# Designing a nanobody against TonB

The target is the energy transducer TonB from an unclassified Rhodoferax: MSAKGTTLPSSQADYLSNPPPPYPPLSLRLNEQGKVVVRVLIGKDGLALDGNIAQSSGFDRLDRAALKAVMAWRYVPGTVDGQARDMWFDVPVHFKPPR

The starting nanobody, numbered sequentially along its chain: QVQLVESGGGLVQAGGSLRLSCAASGYTDDIIVRGWFRQAPGKEREGVAAMNLISGGALYADSVKGRFTISRDKGKNTVYLQMDSLKPEDTATYYCAARSITLGEPLWKHWGQGTQVTVSS

A model of the two together, with the target as the first chain:
Amino acid sequence: MSAKGTTLPSSQADYLSNPPPPYPPLSLRLNEQGKVVVRVLIGKDGLALDGNIAQSSGFDRLDRAALKAVMAWRYVPGTVDGQARDMWFDVPVHFKPPR
Amino acid sequence: QVQLVESGGGLVQAGGSLRLSCAASGYTDDIIVRGWFRQAPGKEREGVAAMNLISGGALYADSVKGRFTISRDKGKNTVYLQMDSLKPEDTATYYCAARSITLGEPLWKHWGQGTQVTVSS
């Protein structure tokens, strides 16, 4: 069996309607920005079962906002040989201030 | 300042059932995961079940899948562990725990005092 029998989870299918995390207002005032990577366990049913920060933005407020959003999202589950499986997946979240 | 209080432990014959409760009080707004752990004498504490309070998704140890169910009552800020088809191997002190959105070690910051479950053969 090759790794080609495995498909990774996705948060990006249009029908999922996953909203980006709200930009924390204090973070906007303090000009905090950056990338958070959240490591999330995605269940066979497309729900997040658990999660933690894999890569911090350097700002706790942004990291917490990202984690909360990702834990609420819906997912296309990963598969092994066509069968849905619980699978860890890394989700990047970018915080860029609006203009 | 989260306090967790377990109840519902006891002595039960193999094949029987128990329902554990874990009531939470204090500032719980930042709690994102509630879980159950157990520890038998001479063994390390192990995870049994957990629920992502944001999604409602539940995770189980392989040894309890199909027999144990985690659930919650949002109105009472209470998480339950329904334990069916109990085996002598399930004998342990059961702890509820909570993990907040606040980052840092340890991840599981809040623990109850534990409740004893004893399954006789």
């Amino acid at each position: 069996m090759s790794a080609k029998g495995t498909t990774l989870p996705s948060s990006q299918a249009d029908y999922l309607s996953n909203p980006p995390p709200p930009y924390p207002p204090l973070s906007l005032r303090l000009n905090e920005q950056g990338k958070v990577v959240v490591r999330v366990l995605i269940g066979k049913d497309g729900l997040a079962l658990d999660g933690n920060i894999a890569q911090s933005s350097g700002f706790d407020r942004l990291d917490r906002a990202a984690l909360k959003a990702v834990m609420a999202w819906r997912y296309v589950p990963g598969t092994v040989d066509g069968q849905a499986r619980d699978m860890w997946f890394d989700v990047p979240v970018h915080f860029k201030p609006p203009r | 300042q989260v306090q967790l209080v377990e109840s519902g432990g006891g002595l039960v014959q193999a094949g029987g059932s128990l329902r554990l409760s874990c009531a939470a009080s204090g500032y719980t707004d930042d709690i994102i995961v509630r879980g159950w752990f157990r520890q038998a004498p001479g063994k390390e504490r192990e995870g049994v079940a957990a629920m992502n309070l944001i999604s409602g998704g539940a995770l189980y140890a392989d040894s309890v899948k199909g027999r144990f169910t985690i659930s919650r009552d949002k109105g009472k800020n209470t998480v339950y562990l329904q334990m069916d088809s109990l085996k002598p191997e399930d004998t342990a002190t059961y702890y509820c725990a909570a993990r907040s959105i606040t980052l840092g070690e340890p991840l599981w910051k809040h623990w109850g005092q534990g409740t004893q479950v004893t399954v006789s053969s």

Every structure and every effect on binding described here is predicted by computation, not measured.

## Round 1

Q: In the binder's CDR2, Asn52 hydrogen-bonds to the backbone of target Ala48 and Met71 and rests against Leu49 and Met71. What happens on changing asparagine 52 to methionine?

A: Predicted affinity is higher, and this variant becomes the reference, the design to beat. Methionine gives up those hydrogen bonds but lies against target Ala48, Leu49, Asp50 and Met71. Binder Ser55 now touches Ala48, while CDR3's Thr102 and Gly104 gain backbone hydrogen bonds to target Ile53 and Asn52, respectively. Broader contact probably outweighs the lost bonds.

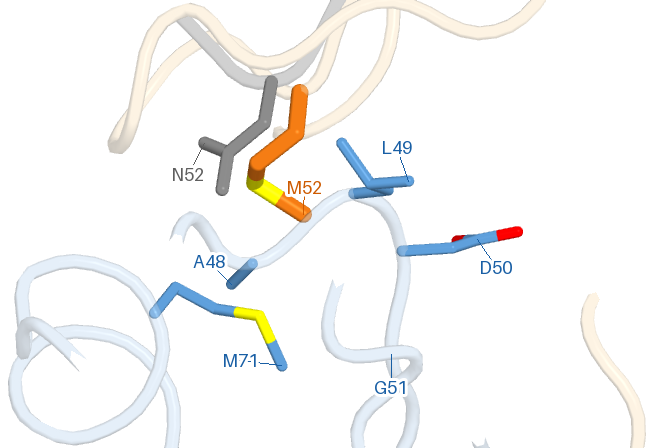
Asparagine 52 to methionine beside target Ala48, Leu49 and Met71, with the old side chain gray, the new one orange and target residues blue. The close-ups each come from a single predicted structure, whose polar contacts are dashed; a bond that most other predictions lack is treated as absent in the text.

## Round 2

Q: CDR3's Arg99 forms a salt bridge with target Asp50 and a hydrogen bond to the Gly51 backbone. How does arginine 99 to lysine fare?

A: It comes out ahead in the prediction and is carried forward. Lysine keeps the salt bridge but loses the bond to Gly51. Its slimmer positive tip may fit better, though the contacts alone do not explain the gain.

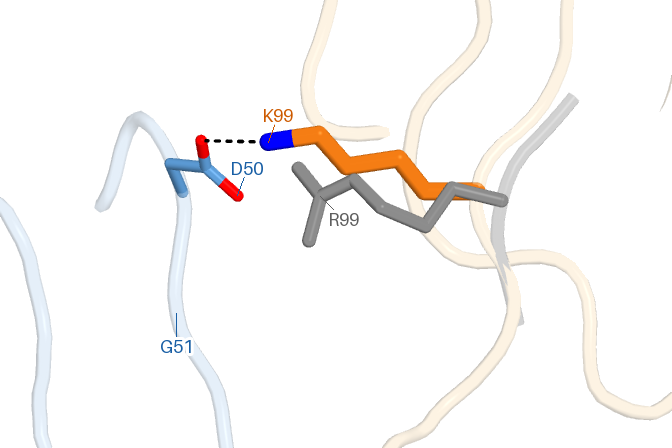
Arginine 99 to lysine, with target Asp50 and Gly51.

## Round 3

Q: Leu103, in CDR3, leans on target Ile53 and Ser56. What does leucine 103 to isoleucine do?

A: Predicted affinity is about the same, so the reference stays. Isoleucine keeps the Ile53 contact and leaves Ser56. Either hydrophobic shape seems to serve.

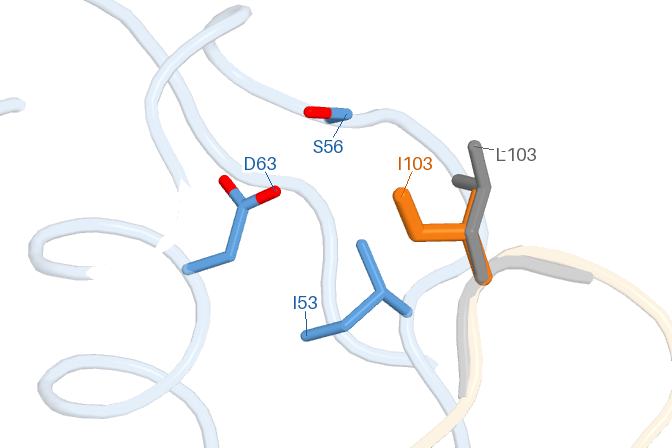
Leucine 103 to isoleucine, with target Ile53, Ser56 and Asp63.

## Round 4

Q: In CDR3, Lys99 pairs with target Asp50, Ile101 lies against Arg64 and Leu67, Leu103 meets Ile53 and Ser56, and Glu105 grazes target Asn52. What follows from lysine 99 to glutamate, isoleucine 101 to tyrosine, leucine 103 to phenylalanine and glutamate 105 to leucine?

A: The set is expected to hurt badly and is dropped. No reliable binding arrangement emerges. Glutamate would put a negative charge beside Asp50, and the aromatic rings might crowd the interface, but their effects cannot be separated.

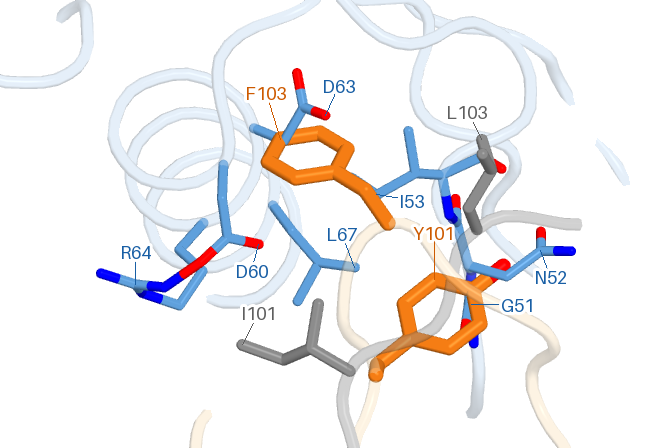
Isoleucine 101 to tyrosine and leucine 103 to phenylalanine, laid onto the earlier design's pose near target Ile53, Arg64 and Leu67.

## Round 5

Q: Binder Met52 touches target Ala48, Leu49 and Met71, Ile54 sits on the helix at Lys68, Met71 and Ala72, and Leu103 meets Ile53 and Ser56. What about methionine 52 to asparagine, isoleucine 54 to tyrosine and leucine 103 to isoleucine?

A: This combination comes out ahead in the prediction and becomes the reference. Asparagine regains its hydrogen bonds to the Ala48 and Met71 backbone, and all three positions keep their neighbors. Binder Ile32 gains contact with Met71, while Ser55 no longer presses against Ala48.

Asparagine trailed methionine earlier and Ile103 alone was neutral, so tyrosine's broad ring on the helix is a plausible contributor. No variant isolates it, however.

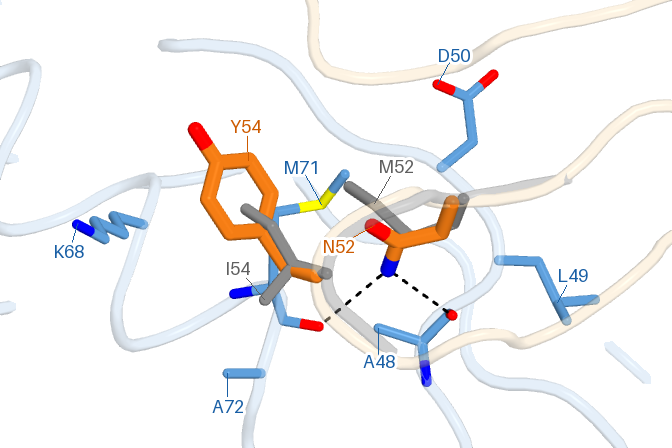
Methionine 52 to asparagine and isoleucine 54 to tyrosine, with target Ala48, Leu49, Lys68, Met71 and Ala72.

## Round 6

Q: CDR1's Arg34 has no lasting contact with the target. What comes of arginine 34 to methionine?

A: The swap leaves predicted affinity essentially unchanged and is not adopted. Methionine makes no stable contact either, which probably explains why losing the charge matters so little.

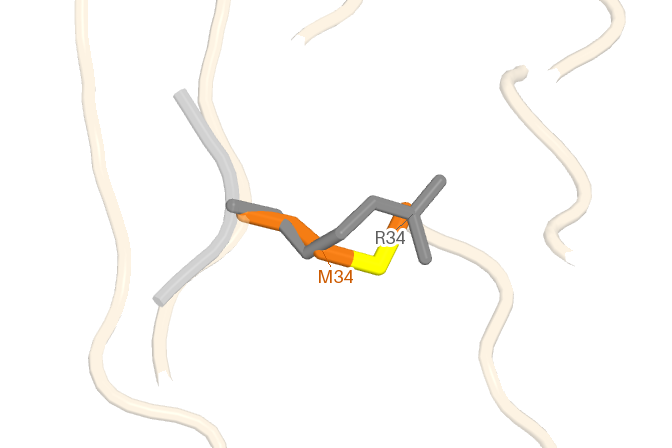
Arginine 34 to methionine, with no target residue close enough to be drawn.

## Round 7

Q: Binder Tyr54 covers target Lys68, Met71 and Ala72, and Gly57 brushes Leu47, Ala48 and Leu49. Gly104 makes backbone hydrogen bonds with target Asn52 and Ile53. How do tyrosine 54 to leucine, glycine 57 to asparagine and glycine 104 to isoleucine perform?

A: Predicted affinity is far lower, and the reference stands. The complex cannot be modelled with confidence. Glycine allows close approaches and backbone shapes that larger residues resist, so losing either glycine could matter, as could losing the tyrosine ring.

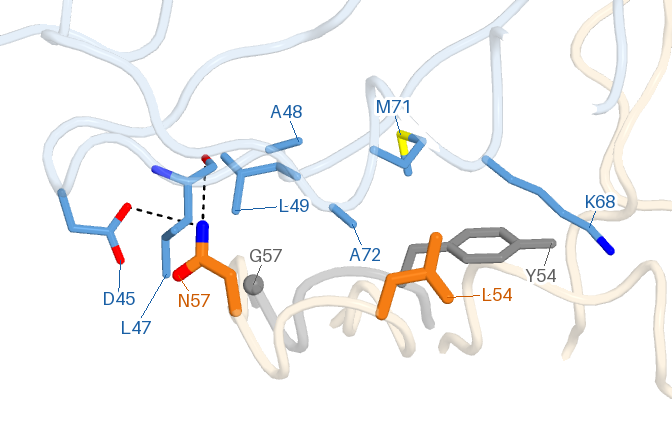
Tyrosine 54 to leucine and glycine 57 to asparagine, with target Leu47, Ala48, Leu49, Lys68, Met71 and Ala72.

## Round 8

Q: Binder Asn52 hydrogen-bonds to the backbone of target Ala48 and Met71, Ser55 to that of Ala48, and Gly104 bonds with the target strand at Asn52 and Ile53. What results from asparagine 52 to histidine, serine 55 to tryptophan and glycine 104 to tyrosine?

A: The variant falls far behind in the prediction and is set aside, with no dependable placement on the target. Each swap puts a ring where a smaller residue approached closely. Crowding is a reasonable guess, though no single swap can be blamed.

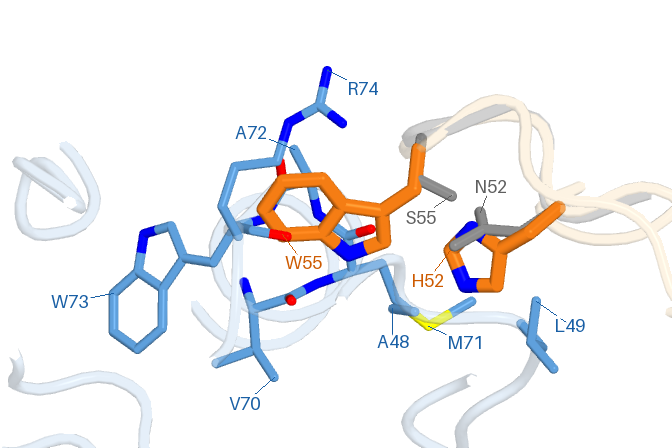
Asparagine 52 to histidine and serine 55 to tryptophan, laid onto the earlier design's pose near target Ala48, Leu49 and Met71.

## Round 9

Q: Binder Lys99 lies against target Asp50 and forms a salt bridge with it. What is the effect of lysine 99 to threonine?

A: This single swap is expected to hurt greatly, so lysine stays. The model finds no trustworthy docking. Threonine is short and uncharged, which suggests that the salt bridge anchors the interface.

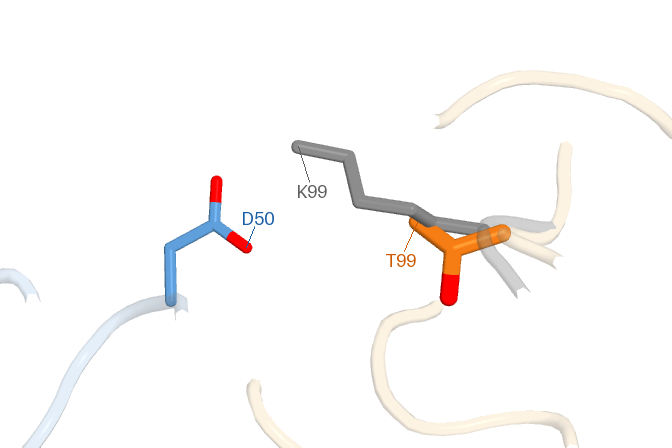
Lysine 99 to threonine, laid onto the earlier design's pose beside target Asp50.

## Round 10

Q: CDR1's Val33 also rests against target Asp50. How does valine 33 to threonine compare?

A: Predicted affinity is lower, and valine is kept. Threonine only skims Asp50 and Met71, and binder Ile32 loses its contact with Met71. Threonine has nearly valine's shape, so trading a methyl for a hydroxyl probably loosens this patch without earning a hydrogen bond in return.

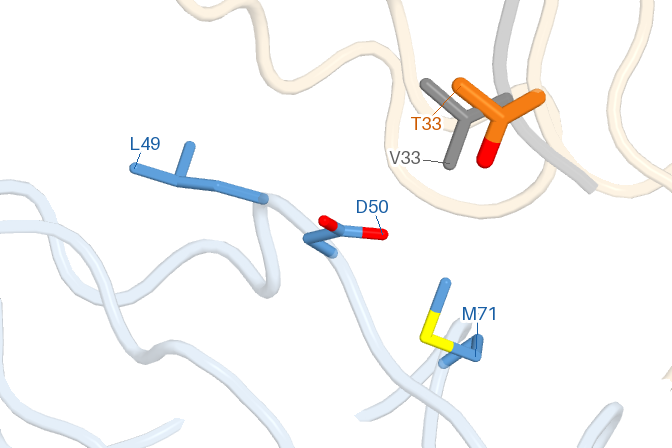
Valine 33 to threonine, with target Leu49, Asp50 and Met71.

## Round 11

Q: CDR1's Ile31 and Arg34 and CDR3's Leu107 make no lasting target contact, and Glu105 only grazes target Asn52. What happens with isoleucine 31 to valine, arginine 34 to methionine, glutamate 105 to proline and leucine 107 to glutamate?

A: Together they are expected to help, and all four enter the reference. Proline still just grazes Asn52, the others remain out of steady contact, and binder Ile103 leaves target Ser56. The contacts do not explain the gain. Proline might stiffen CDR3 in a useful shape, but only Met34 has been tried alone, and it was neutral.

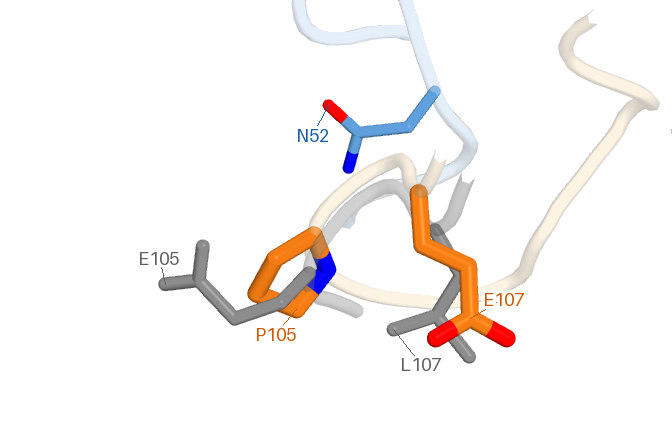
Glutamate 105 to proline and leucine 107 to glutamate, with target Asn52.

## Round 12

Q: In CDR2, Ala58 brushes target Leu49 and Leu59 rests on it. In CDR3, Lys99 pairs with Asp50, and Ile101 meets Arg64, Leu67 and Lys68. Where do alanine 58 to valine, leucine 59 to valine, lysine 99 to alanine and isoleucine 101 to threonine lead?

A: They lead to much lower predicted affinity and are discarded. No convincing complex is obtained. Losing Lys99 could be enough, judging from round 9, and the smaller side chains at 59 and 101 may also give up hydrophobic contact.

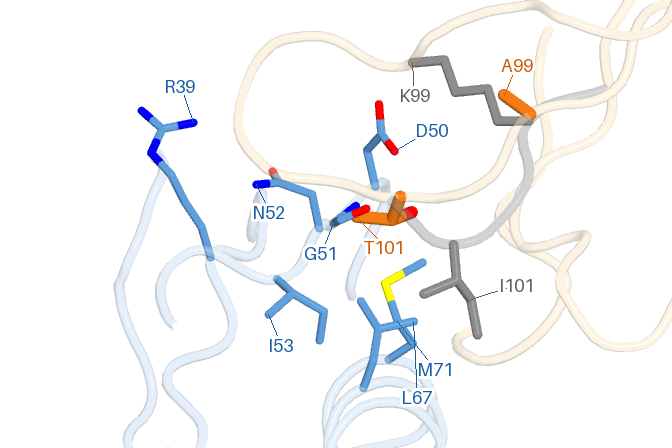
Isoleucine 101 to threonine and lysine 99 to alanine, laid onto the earlier design's pose near target Asp50, Ile53 and Leu67.

## Round 13

Q: Binder Lys99 holds its salt bridge with target Asp50. What does lysine 99 to valine bring?

A: In the prediction it comes out far behind, and lysine remains. Valine hardly reaches Asp50, although binder Pro106 now settles against that residue. Nonpolar contact apparently cannot replace the charge pair.

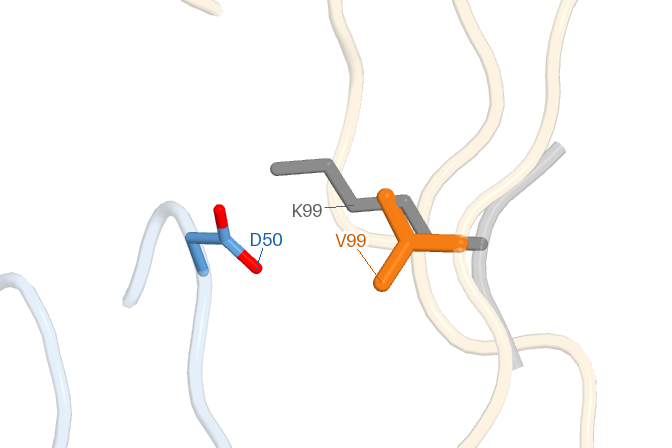
Lysine 99 to valine, with target Asp50.

## Round 14

Q: CDR1's Ile32 nestles against Leu67 and Met71 on the target helix. What about isoleucine 32 to leucine?

A: The swap is expected to hurt and is not kept. Leucine touches the same residues, so the contacts offer no explanation. Isoleucine branches closer to the backbone, which may suit this spot better.

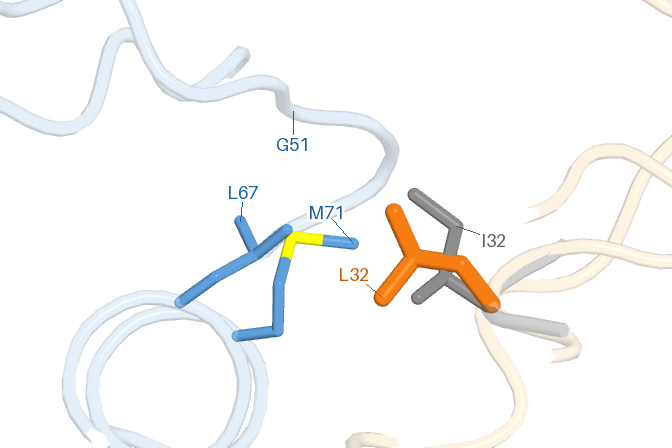
Isoleucine 32 to leucine, with target Gly51, Leu67 and Met71.

## Round 15

Q: Binder Ala58 skims target Leu49, Leu59 lies against it, and Lys99 pairs with Asp50. How do alanine 58 to valine, leucine 59 to asparagine and lysine 99 to proline turn out?

A: Predicted affinity is far lower, leaving the reference in place. Val58 still skims Leu49, polar Asn59 only brushes Leu41 and Leu49, and Pro99 has no stable contact. Binder Val33 also leaves Asp50. Target Lys68 gains a salt bridge with binder Asp30 and a contact with Ile32, but these seem unable to offset the losses around Leu49 and Asp50.

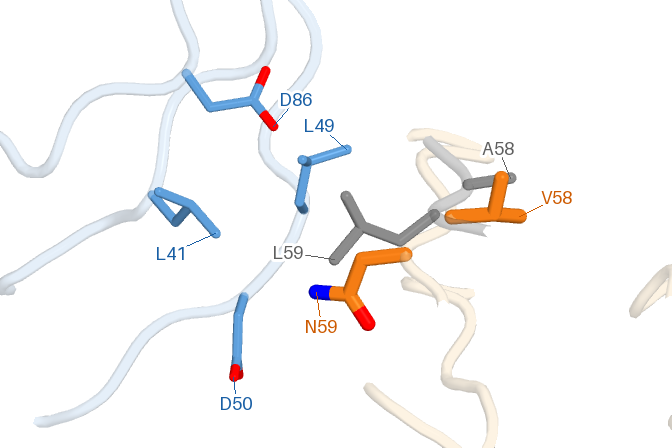
Leucine 59 to asparagine and alanine 58 to valine, with target Leu41, Leu49, Asp50 and Asp86.

## Round 16

Q: Binder Asp29 makes a backbone hydrogen bond with target Lys68, Val33 touches Asp50, and Thr102 bonds backbone to backbone with Ile53. What follows from aspartate 29 to glutamate, valine 33 to tyrosine and threonine 102 to tyrosine?

A: The trio is expected to hurt severely and is dropped. Tyr33 hydrogen-bonds to target Asp50 and the backbone from Leu49 to Gly51, and lies against Leu49, Asp50 and Met71. Binder Asp30 gains a salt bridge with Lys68.

Yet Glu29 only grazes Lys68, and Tyr102 loses the Ile53 bond and merely brushes Arg64. Binder Asn52 no longer rests on Ala48 and Leu49, nor Lys99 on Asp50. The new contacts may come at the cost of better ones, though the swaps cannot be judged separately.

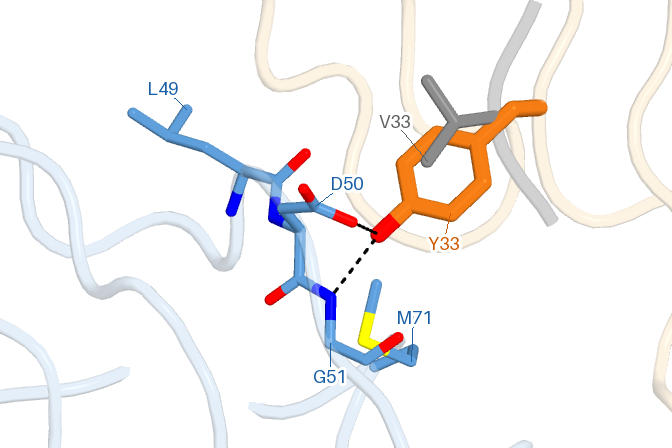
Valine 33 to tyrosine, with target Leu49, Asp50, Gly51 and Met71.

## The final design

The best design is the reference from round 11: QVQLVESGGGLVQAGGSLRLSCAASGYTDDVIVMGWFRQAPGKEREGVAAMNLYSGGALYADSVKGRFTISRDKGKNTVYLQMDSLKPEDTATYYCAAKSITIGPPEWKHWGQGTQVTVSS

It differs from the start at Val31, Met34, Tyr54, Lys99, Ile103, Pro105 and Glu107. Its predicted affinity is far higher, and its interface is modelled with confidence.

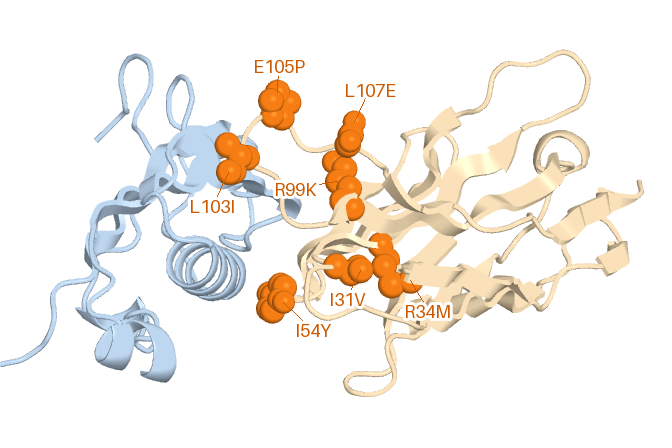
The whole final complex, with the target pale blue, the binder pale orange and side chains that differ from the start as orange spheres.

## What this target wants

Most clearly, the predictions favor a long, positive side chain at binder position 99 to pair with target Asp50, with lysine ahead of arginine. Next to Asp50 they prefer valine to threonine at 33.

On the target helix, they favor hydrophobic cover: Ile32 on Leu67 and Met71, Ile101 on Arg64, Leu67 and Lys68, and possibly the Tyr54 ring on Lys68, Met71 and Ala72. Binder Asp29 and Asp30 add polar links to Lys68 and Arg64, respectively.

Along the target strand, the best model keeps backbone hydrogen bonds from binder Thr102 and Gly104, with Ile103 against Ile53, where leucine also serves. Binder Leu59 covers Leu49, and Ser55 bonds to the Ala48 backbone. Binder position 52 accepts either hydrogen-bonding asparagine or hydrophobic methionine.

The predictions argue against removing the positive charge at 99 or putting leucine at 32. More tentatively, since these swaps came only in groups, they disfavor replacing Gly104, shrinking Leu59 or Ile101, and crowding several rings into the contact surface.